# Side-chain swaps in a minibinder against riboflavin synthase

This site on riboflavin synthase posed the problem of covering a largely nonpolar surface interrupted by charged and polar groups. A target helix presented methionine, alanine, tyrosine and leucine alongside an arginine, and nearby loops added both greasy and polar side chains. All structures and binding changes described here were computed, with none measured in the lab.

Target sequence: MFTGIVTDIGRVESVTPLDQGVRLRVETAYDPATIAIGASISHAGVCLTVTALPEDGSNARWFEVEAWEEALRLTTASTWQKGTRLNLERALKIGDELGGHIVSGHVDGQAQIIERKEEGEAVRFRLRAPVEFARFIAPKGSVALDGTSLTVNEVDGEIFDVLLIHHSLQVTTWGERQAGDQVNLEIDTMARYAARLAEFPRG

Starting binder, 71 residues: VDFLFDDFPPDDRRRAEDALAEFLRGLASGKGSPEEDAERFLADLREFASDEQLLFPRLFLERLIEYLRRQ

The two are predicted to dock like this:
């Protein structure tokens, strides 16, 4: 479980094909001594499990994860190559403060950035959501985009916008996003379960 | 099932999913207390889940109840 509060920008060092996926080595500012094999780390909103770390006492700062067929099909993971920068977040621990909103790390699909507009010290992005998820994106609601918890401003059908302040542009990959880029989309889990609730008979 | 039960063995995931469906059915009925329904759900999971495995399910239920009250 995650919050959509990005804590590092990782960089893909290598991509190695597997039979049903890829192995990624990711450079990170995280201290590998604080990471366990089997831990979950969000990568642009994609929850991936750590499979390898540097040897104890190494000064190297990397970890390895594997992205399997479903992640490669549904997410931007199929486009990741050496040099790709990724928003990273570590899984919540017992006792952590919950910033942002509840983010599962199970990406629903991809949204396309259709416009980037400078608005003073902030940047407004307009995005198109996949039609099947648009109904879960509401004004003043939450959405996770590339693992970033954001407040939805305006909505018009499948089109919605978000506003990112200067700090967020510096500490996430949002600083480099442009019109035409795809980003991973996860709808608000609360909206998903509210919709599921409506499917049960009343009384 | 969803990420709530990622830490559960497959057989326990099914039991947890059944308990979640019962909780959602209780909420949809509009009867009783959502908090009491949440404690019943967690009590059902305690039959096979550790206290640590229940922390995220509890957080999820609290946030869902809060979200629905704002609707």

The binder's helix 1 lay against target Tyr193, Arg196, Leu197 and Phe200. Its helix 3 covered the target helix from Met190 to Leu197 and reached the loops, while its N-terminal loop contributed Asp2 and Phe3.

1. The first swap was Ala21→Asp, in binder helix 1, which left predicted binding about the same. Alanine had only grazed target Arg196 and Phe200, whereas aspartate formed a salt bridge with Arg196. The cost of stripping water from the charges may have offset their attraction. The starting design was retained.

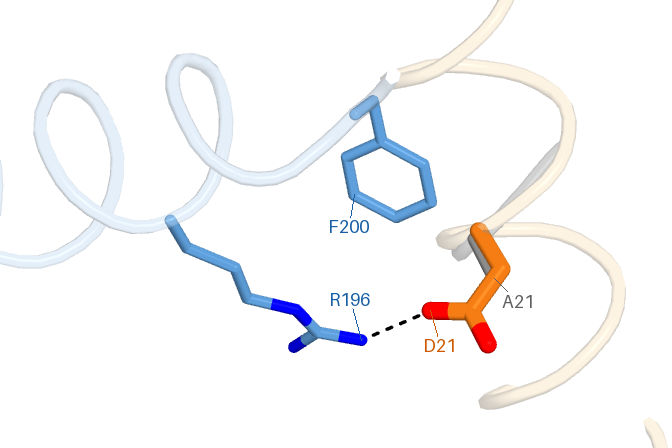
Ala21→Asp beside target Arg196 and Phe200, with the old side chain gray, the new one orange and target residues blue. The close-ups each come from a single predicted structure, whose polar contacts are dashed; the text counts only contacts that most of the models share.

2. With Arg63→His in helix 3, the binder was predicted to roughly match the starting design. Histidine lay against the same target residues as arginine: Leu98, Ile102 and Met190. This suggested that the position supplied packing more than charge. The swap was not kept.

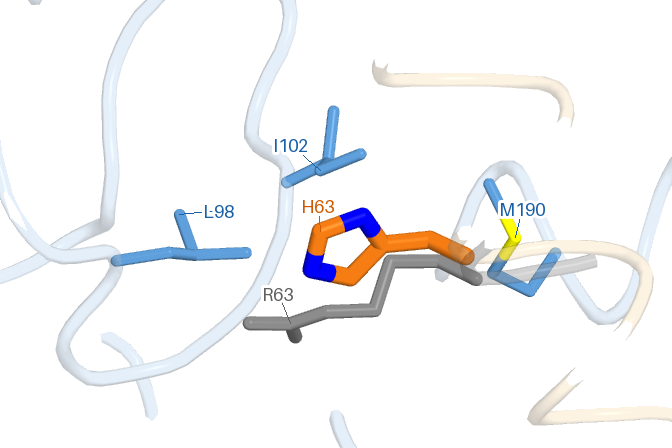
Arg63→His with target Leu98, Ile102 and Met190.

3. Upon swapping Ala21→Gln in helix 1 and Phe56→Asn and Leu64→Met in helix 3, the complex was predicted to form less readily. Gln21 remained peripheral, and Met64 kept leucine's contacts with target Met190 and Tyr193. Asn56 still touched target Met1 but lost Leu92. Reduced nonpolar packing was a possible cause, though no single swap could be blamed, and all were dropped.

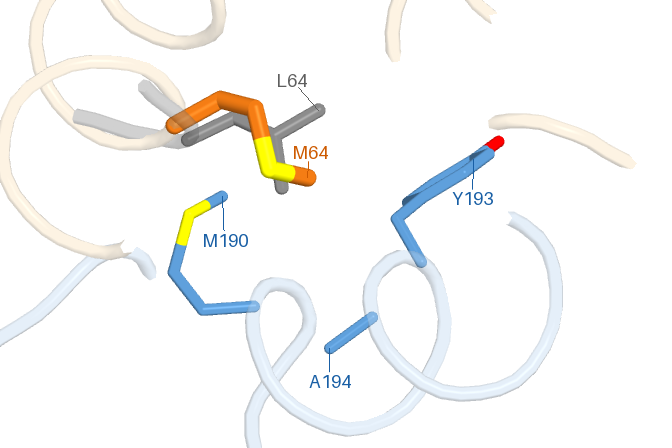
Leu64→Met with target Met190, Tyr193 and Ala194.

4. The computed verdict on Ala28→Leu in helix 1 with Leu55→Ile in helix 3 was greatly reduced binding. Ala28 had rested against target Leu197 and Phe200, and Leu55 against target Ile94. The variant could not be placed reliably on the target, so no new contacts explained the loss. Both swaps were discarded.

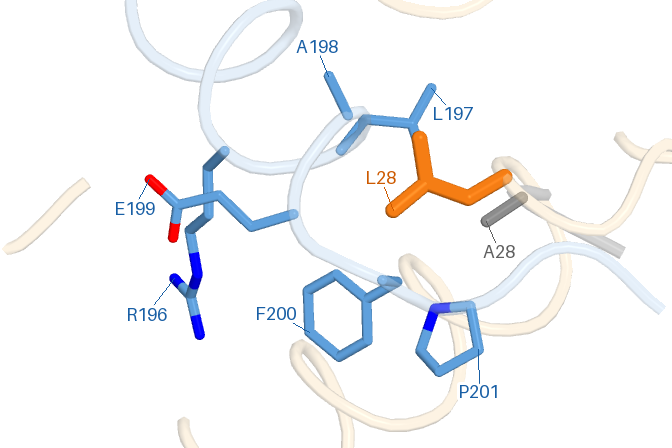
Ala28→Leu, overlaid on the earlier design's pose, with target Arg196 through Pro201.

5. With Ala28→Lys, the binder was expected to hold the target less tightly. Lysine kept alanine's contacts with target Leu197 and Phe200 and added Pro201 and Arg202. The broader contact did not account for the decline, and alanine stayed.

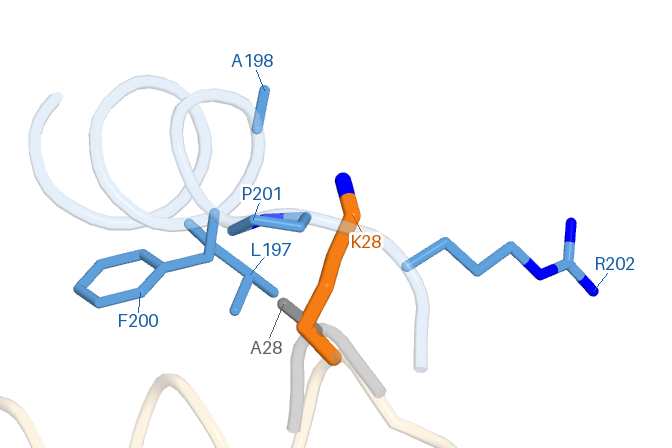
Ala28→Lys with target Leu197, Phe200, Pro201 and Arg202.

6. Leu64→Phe, in helix 3, was worth a look because it greatly improved predicted binding. Leucine had touched target Met190 and Tyr193, and the ring extended that patch to Ala194 and Leu197. It probably covered this nonpolar helix face more fully, using the room above the small Ala194. Among other shifts, binder Asp2 gained a salt bridge with target Arg196, and binder Leu20 lost contact with target Tyr193. This variant became the best design so far.

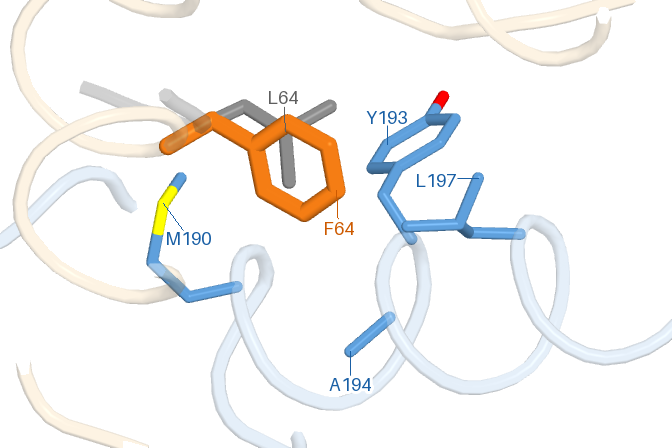
Leu64→Phe with target Met190, Tyr193, Ala194 and Leu197.

7. Next came Phe56→Glu, in helix 3, which left modelled binding about level with the Phe64 design. Phenylalanine had contacted target Met1 and Leu92. Glutamate lost Leu92 but stayed against Met1 and hydrogen-bonded to its backbone, perhaps an even trade. The swap was not adopted.

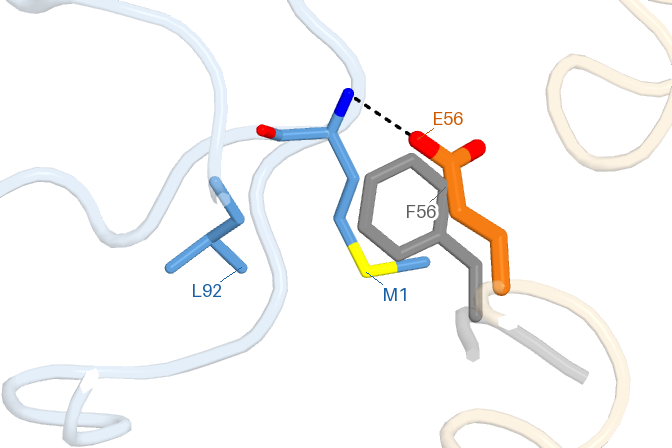
Phe56→Glu with target Met1 and Leu92.

8. With Asp6→Glu, Ala21→Asp and Leu55→Ala in place, the binder was predicted to outbind the best design so far. In the N-terminal loop, the longer Glu6 kept a hydrogen bond to target His106 and also packed against it. Asp21 paired with target Arg196 and leaned on Phe200, while Ala55 retained target Ile94 but gave up Lys93. Asp21 alone had been neutral in the starting design, and the gain could not be assigned to one swap. All three were carried forward.

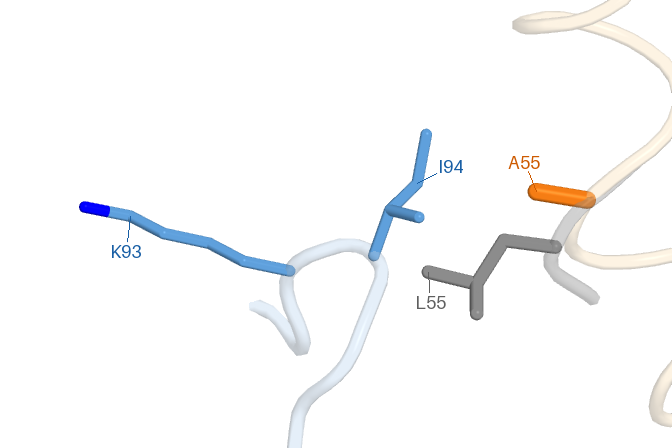
Leu55→Ala with target Lys93 and Ile94.

9. Upon swapping Arg63→Glu and Phe64→Lys, the complex was expected to form far less readily. The old helix 3 pair had covered target Leu98, Ile102 and the nonpolar helix face, and the variant yielded no dependable binding arrangement. Burying lysine's charge in place of a ring was plausibly costly, although the glutamate may also have contributed. Neither was kept.

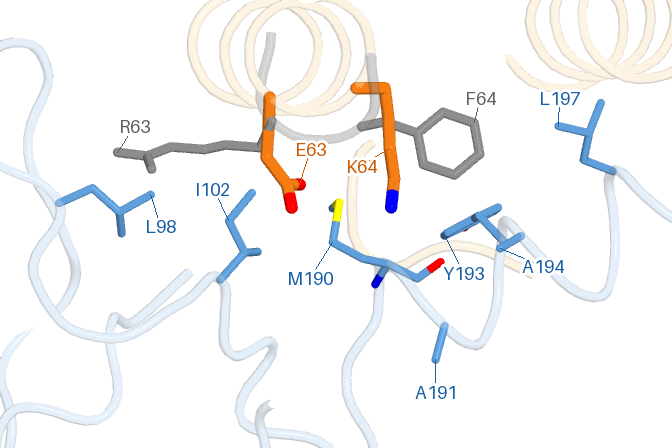
Arg63→Glu and Phe64→Lys, overlaid on the earlier design's pose, with target Leu98, Ile102, Met190, Tyr193, Ala194 and Leu197.

10. The verdict on Ser29→Ala, in helix 1, was essentially unchanged predicted binding. Both side chains merely brushed target Pro201 and Gly203, so the hydroxyl apparently added little at this edge. Serine was retained.

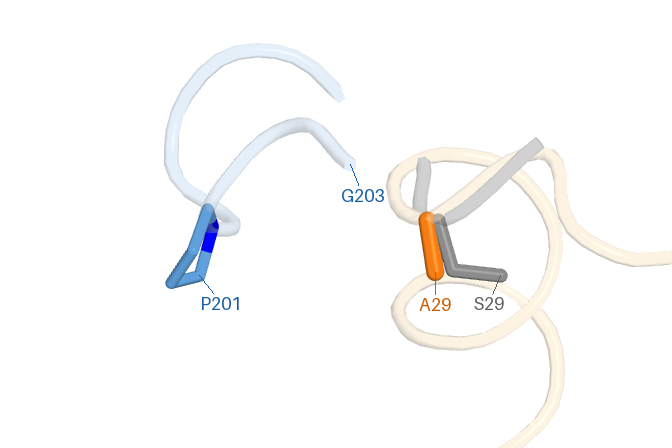
Ser29→Ala with target Pro201 and Gly203.

11. With Tyr67→Leu in helix 3, the binder was computed to bind far less tightly. In the best design so far, tyrosine spanned target Met190, Ala191 and Ala194, whereas leucine scarcely reached Met190. A long, flat ring was probably needed to reach the low surface formed by the two alanines. Tyrosine stayed.

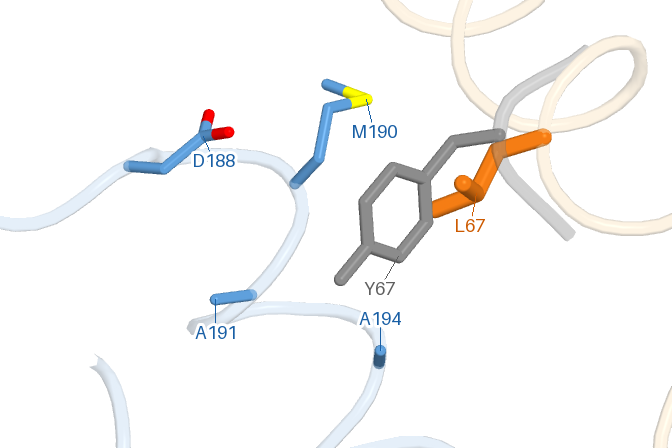
Tyr67→Leu with target Asp188, Met190, Ala191 and Ala194.

12. The combination of Glu6→Ser, Ala28→Gln and Tyr67→Ile was worth a look because it sharply impaired predicted binding. Ser6 lost the hydrogen bond to target His106, and Ile67 kept only target Met190. Gln28 added contacts with target Leu197 and Arg202 and a hydrogen bond to the Phe200 backbone. The result fitted a need for the ring at binder position 67 without isolating it, and the variant was dropped.

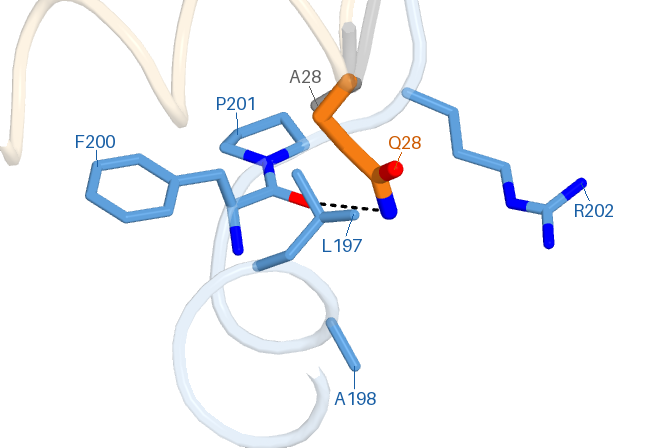
Ala28→Gln with target Leu197, Phe200 and Arg202.

13. Next came Phe64→Leu with Leu68→Met, both in helix 3, which greatly worsened modelled binding. Leu64 withdrew from target Ala194 and Leu197, while Met68 added Ala194 to its position's existing Leu197 contact. Given variant 6, losing the ring was the likeliest cause, and the neighboring methionine did not make up for it. Neither swap was kept.

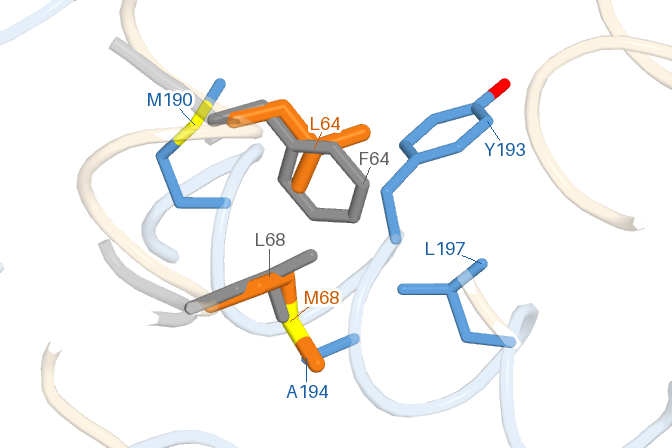
Phe64→Leu and Leu68→Met with target Met190, Tyr193, Ala194 and Leu197.

14. With Leu59→Met and Tyr67→Leu in helix 3, the binder was predicted to fall far short of the best design so far. Position 59 moved from target Leu98 to Met1 and Leu92, and Leu67 touched only target Met190. Tyr67→Leu had caused a large loss alone, so the methionine's own effect remained unclear. Both were discarded.

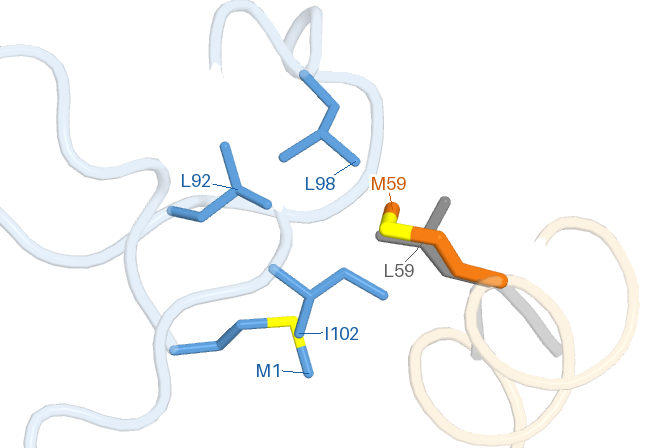
Leu59→Met with target Met1, Leu92, Leu98 and Ile102.

15. Upon swapping Ser29→Asn, the complex was expected to form about as readily. Like serine and alanine, asparagine only skimmed target Pro201 and Gly203, again suggesting a tolerant rim position. The design kept serine.

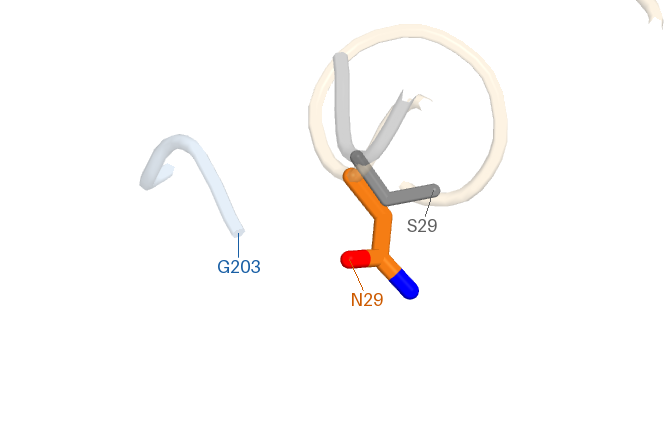
Ser29→Asn with target Gly203.

16. The computed verdict on Ala28→Arg was roughly unchanged binding. Alanine had touched target Phe200 and shared a backbone hydrogen bond with Gly203. Arginine lost that bond but spread over target Leu197, Ala198 and Phe200 through Arg202, hydrogen-bonding to the Ala198 and Phe200 backbones. Repulsion from target Arg202 may have helped cancel these gains, and the swap was not adopted.

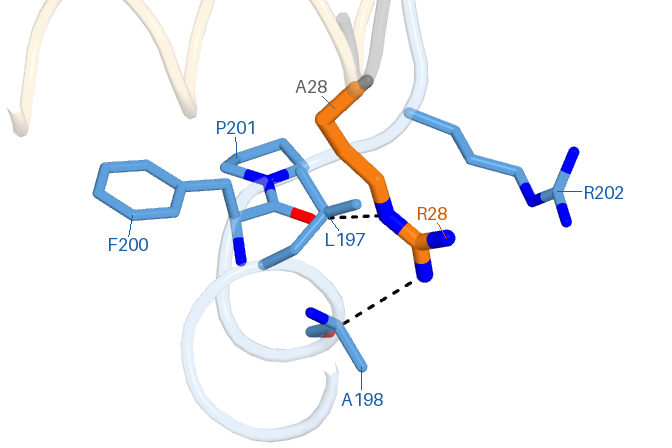
Ala28→Arg with target Leu197, Ala198, Phe200, Pro201 and Arg202.

17. With Arg13→Ala and Leu20→Met in helix 1, the binder was predicted to bind more tightly. Position 13 had no consistent target contact before or after, and Met20 lay against target Tyr193 as leucine had. Binder Asp2 lost its salt bridge with target Arg196. The contacts did not explain the gain or show which swap produced it. Both were kept.

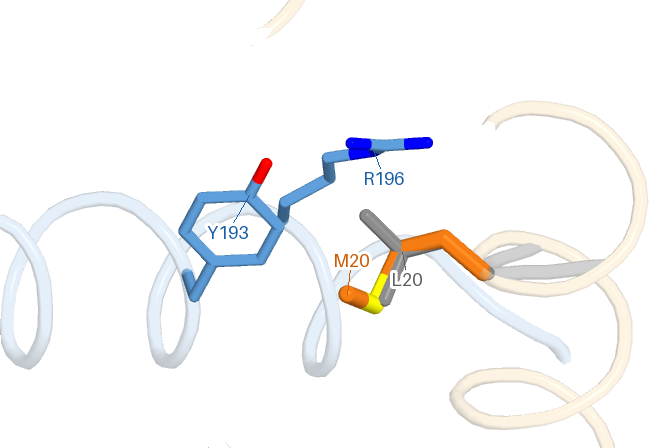
Leu20→Met with target Tyr193 and Arg196.

Variant 17 was the best overall, with a confidently modelled interface and far better predicted binding than the start. It carried Asp6→Glu, Arg13→Ala, Leu20→Met, Ala21→Asp, Leu55→Ala and Leu64→Phe.

Final sequence: VDFLFEDFPPDDARRAEDAMDEFLRGLASGKGSPEEDAERFLADLREFASDEQLAFPRLFLERFIEYLRRQ

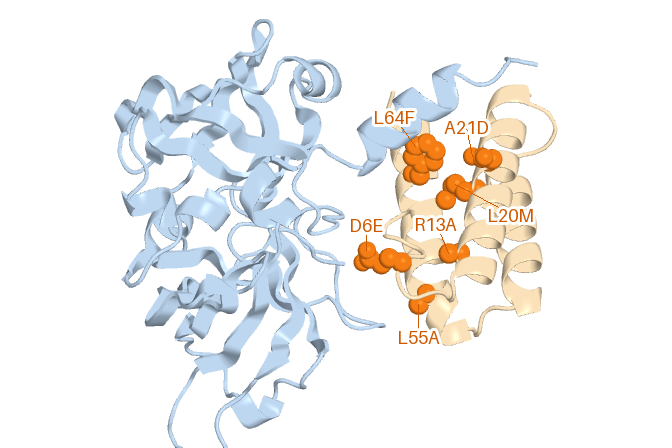
The final complex, with the target pale blue, the binder pale orange and side chains that differ from the start as orange spheres.

The predictions favored aromatic coverage of the target helix around Met190, Tyr193 and Ala194. Binder Phe64 and Tyr67 had the clearest support, although Tyr67 touched only target Met190 in the final model. Binder Phe3, Leu24 and Phe60 supplied broad nonpolar contacts but were never varied. Acids at binder positions 6 and 21, facing target His106 and Arg196, were favored only within combinations, as were Ala13, Met20 and Ala55. The binder tolerated alanine or asparagine at 29, glutamate at 56 and histidine at 63, while nothing larger improved on Ala28. The predictions argued against replacing either Phe64 or Tyr67 with a smaller aliphatic side chain, and against placing a glutamate and lysine pair at 63 and 64 over the target's nonpolar patch.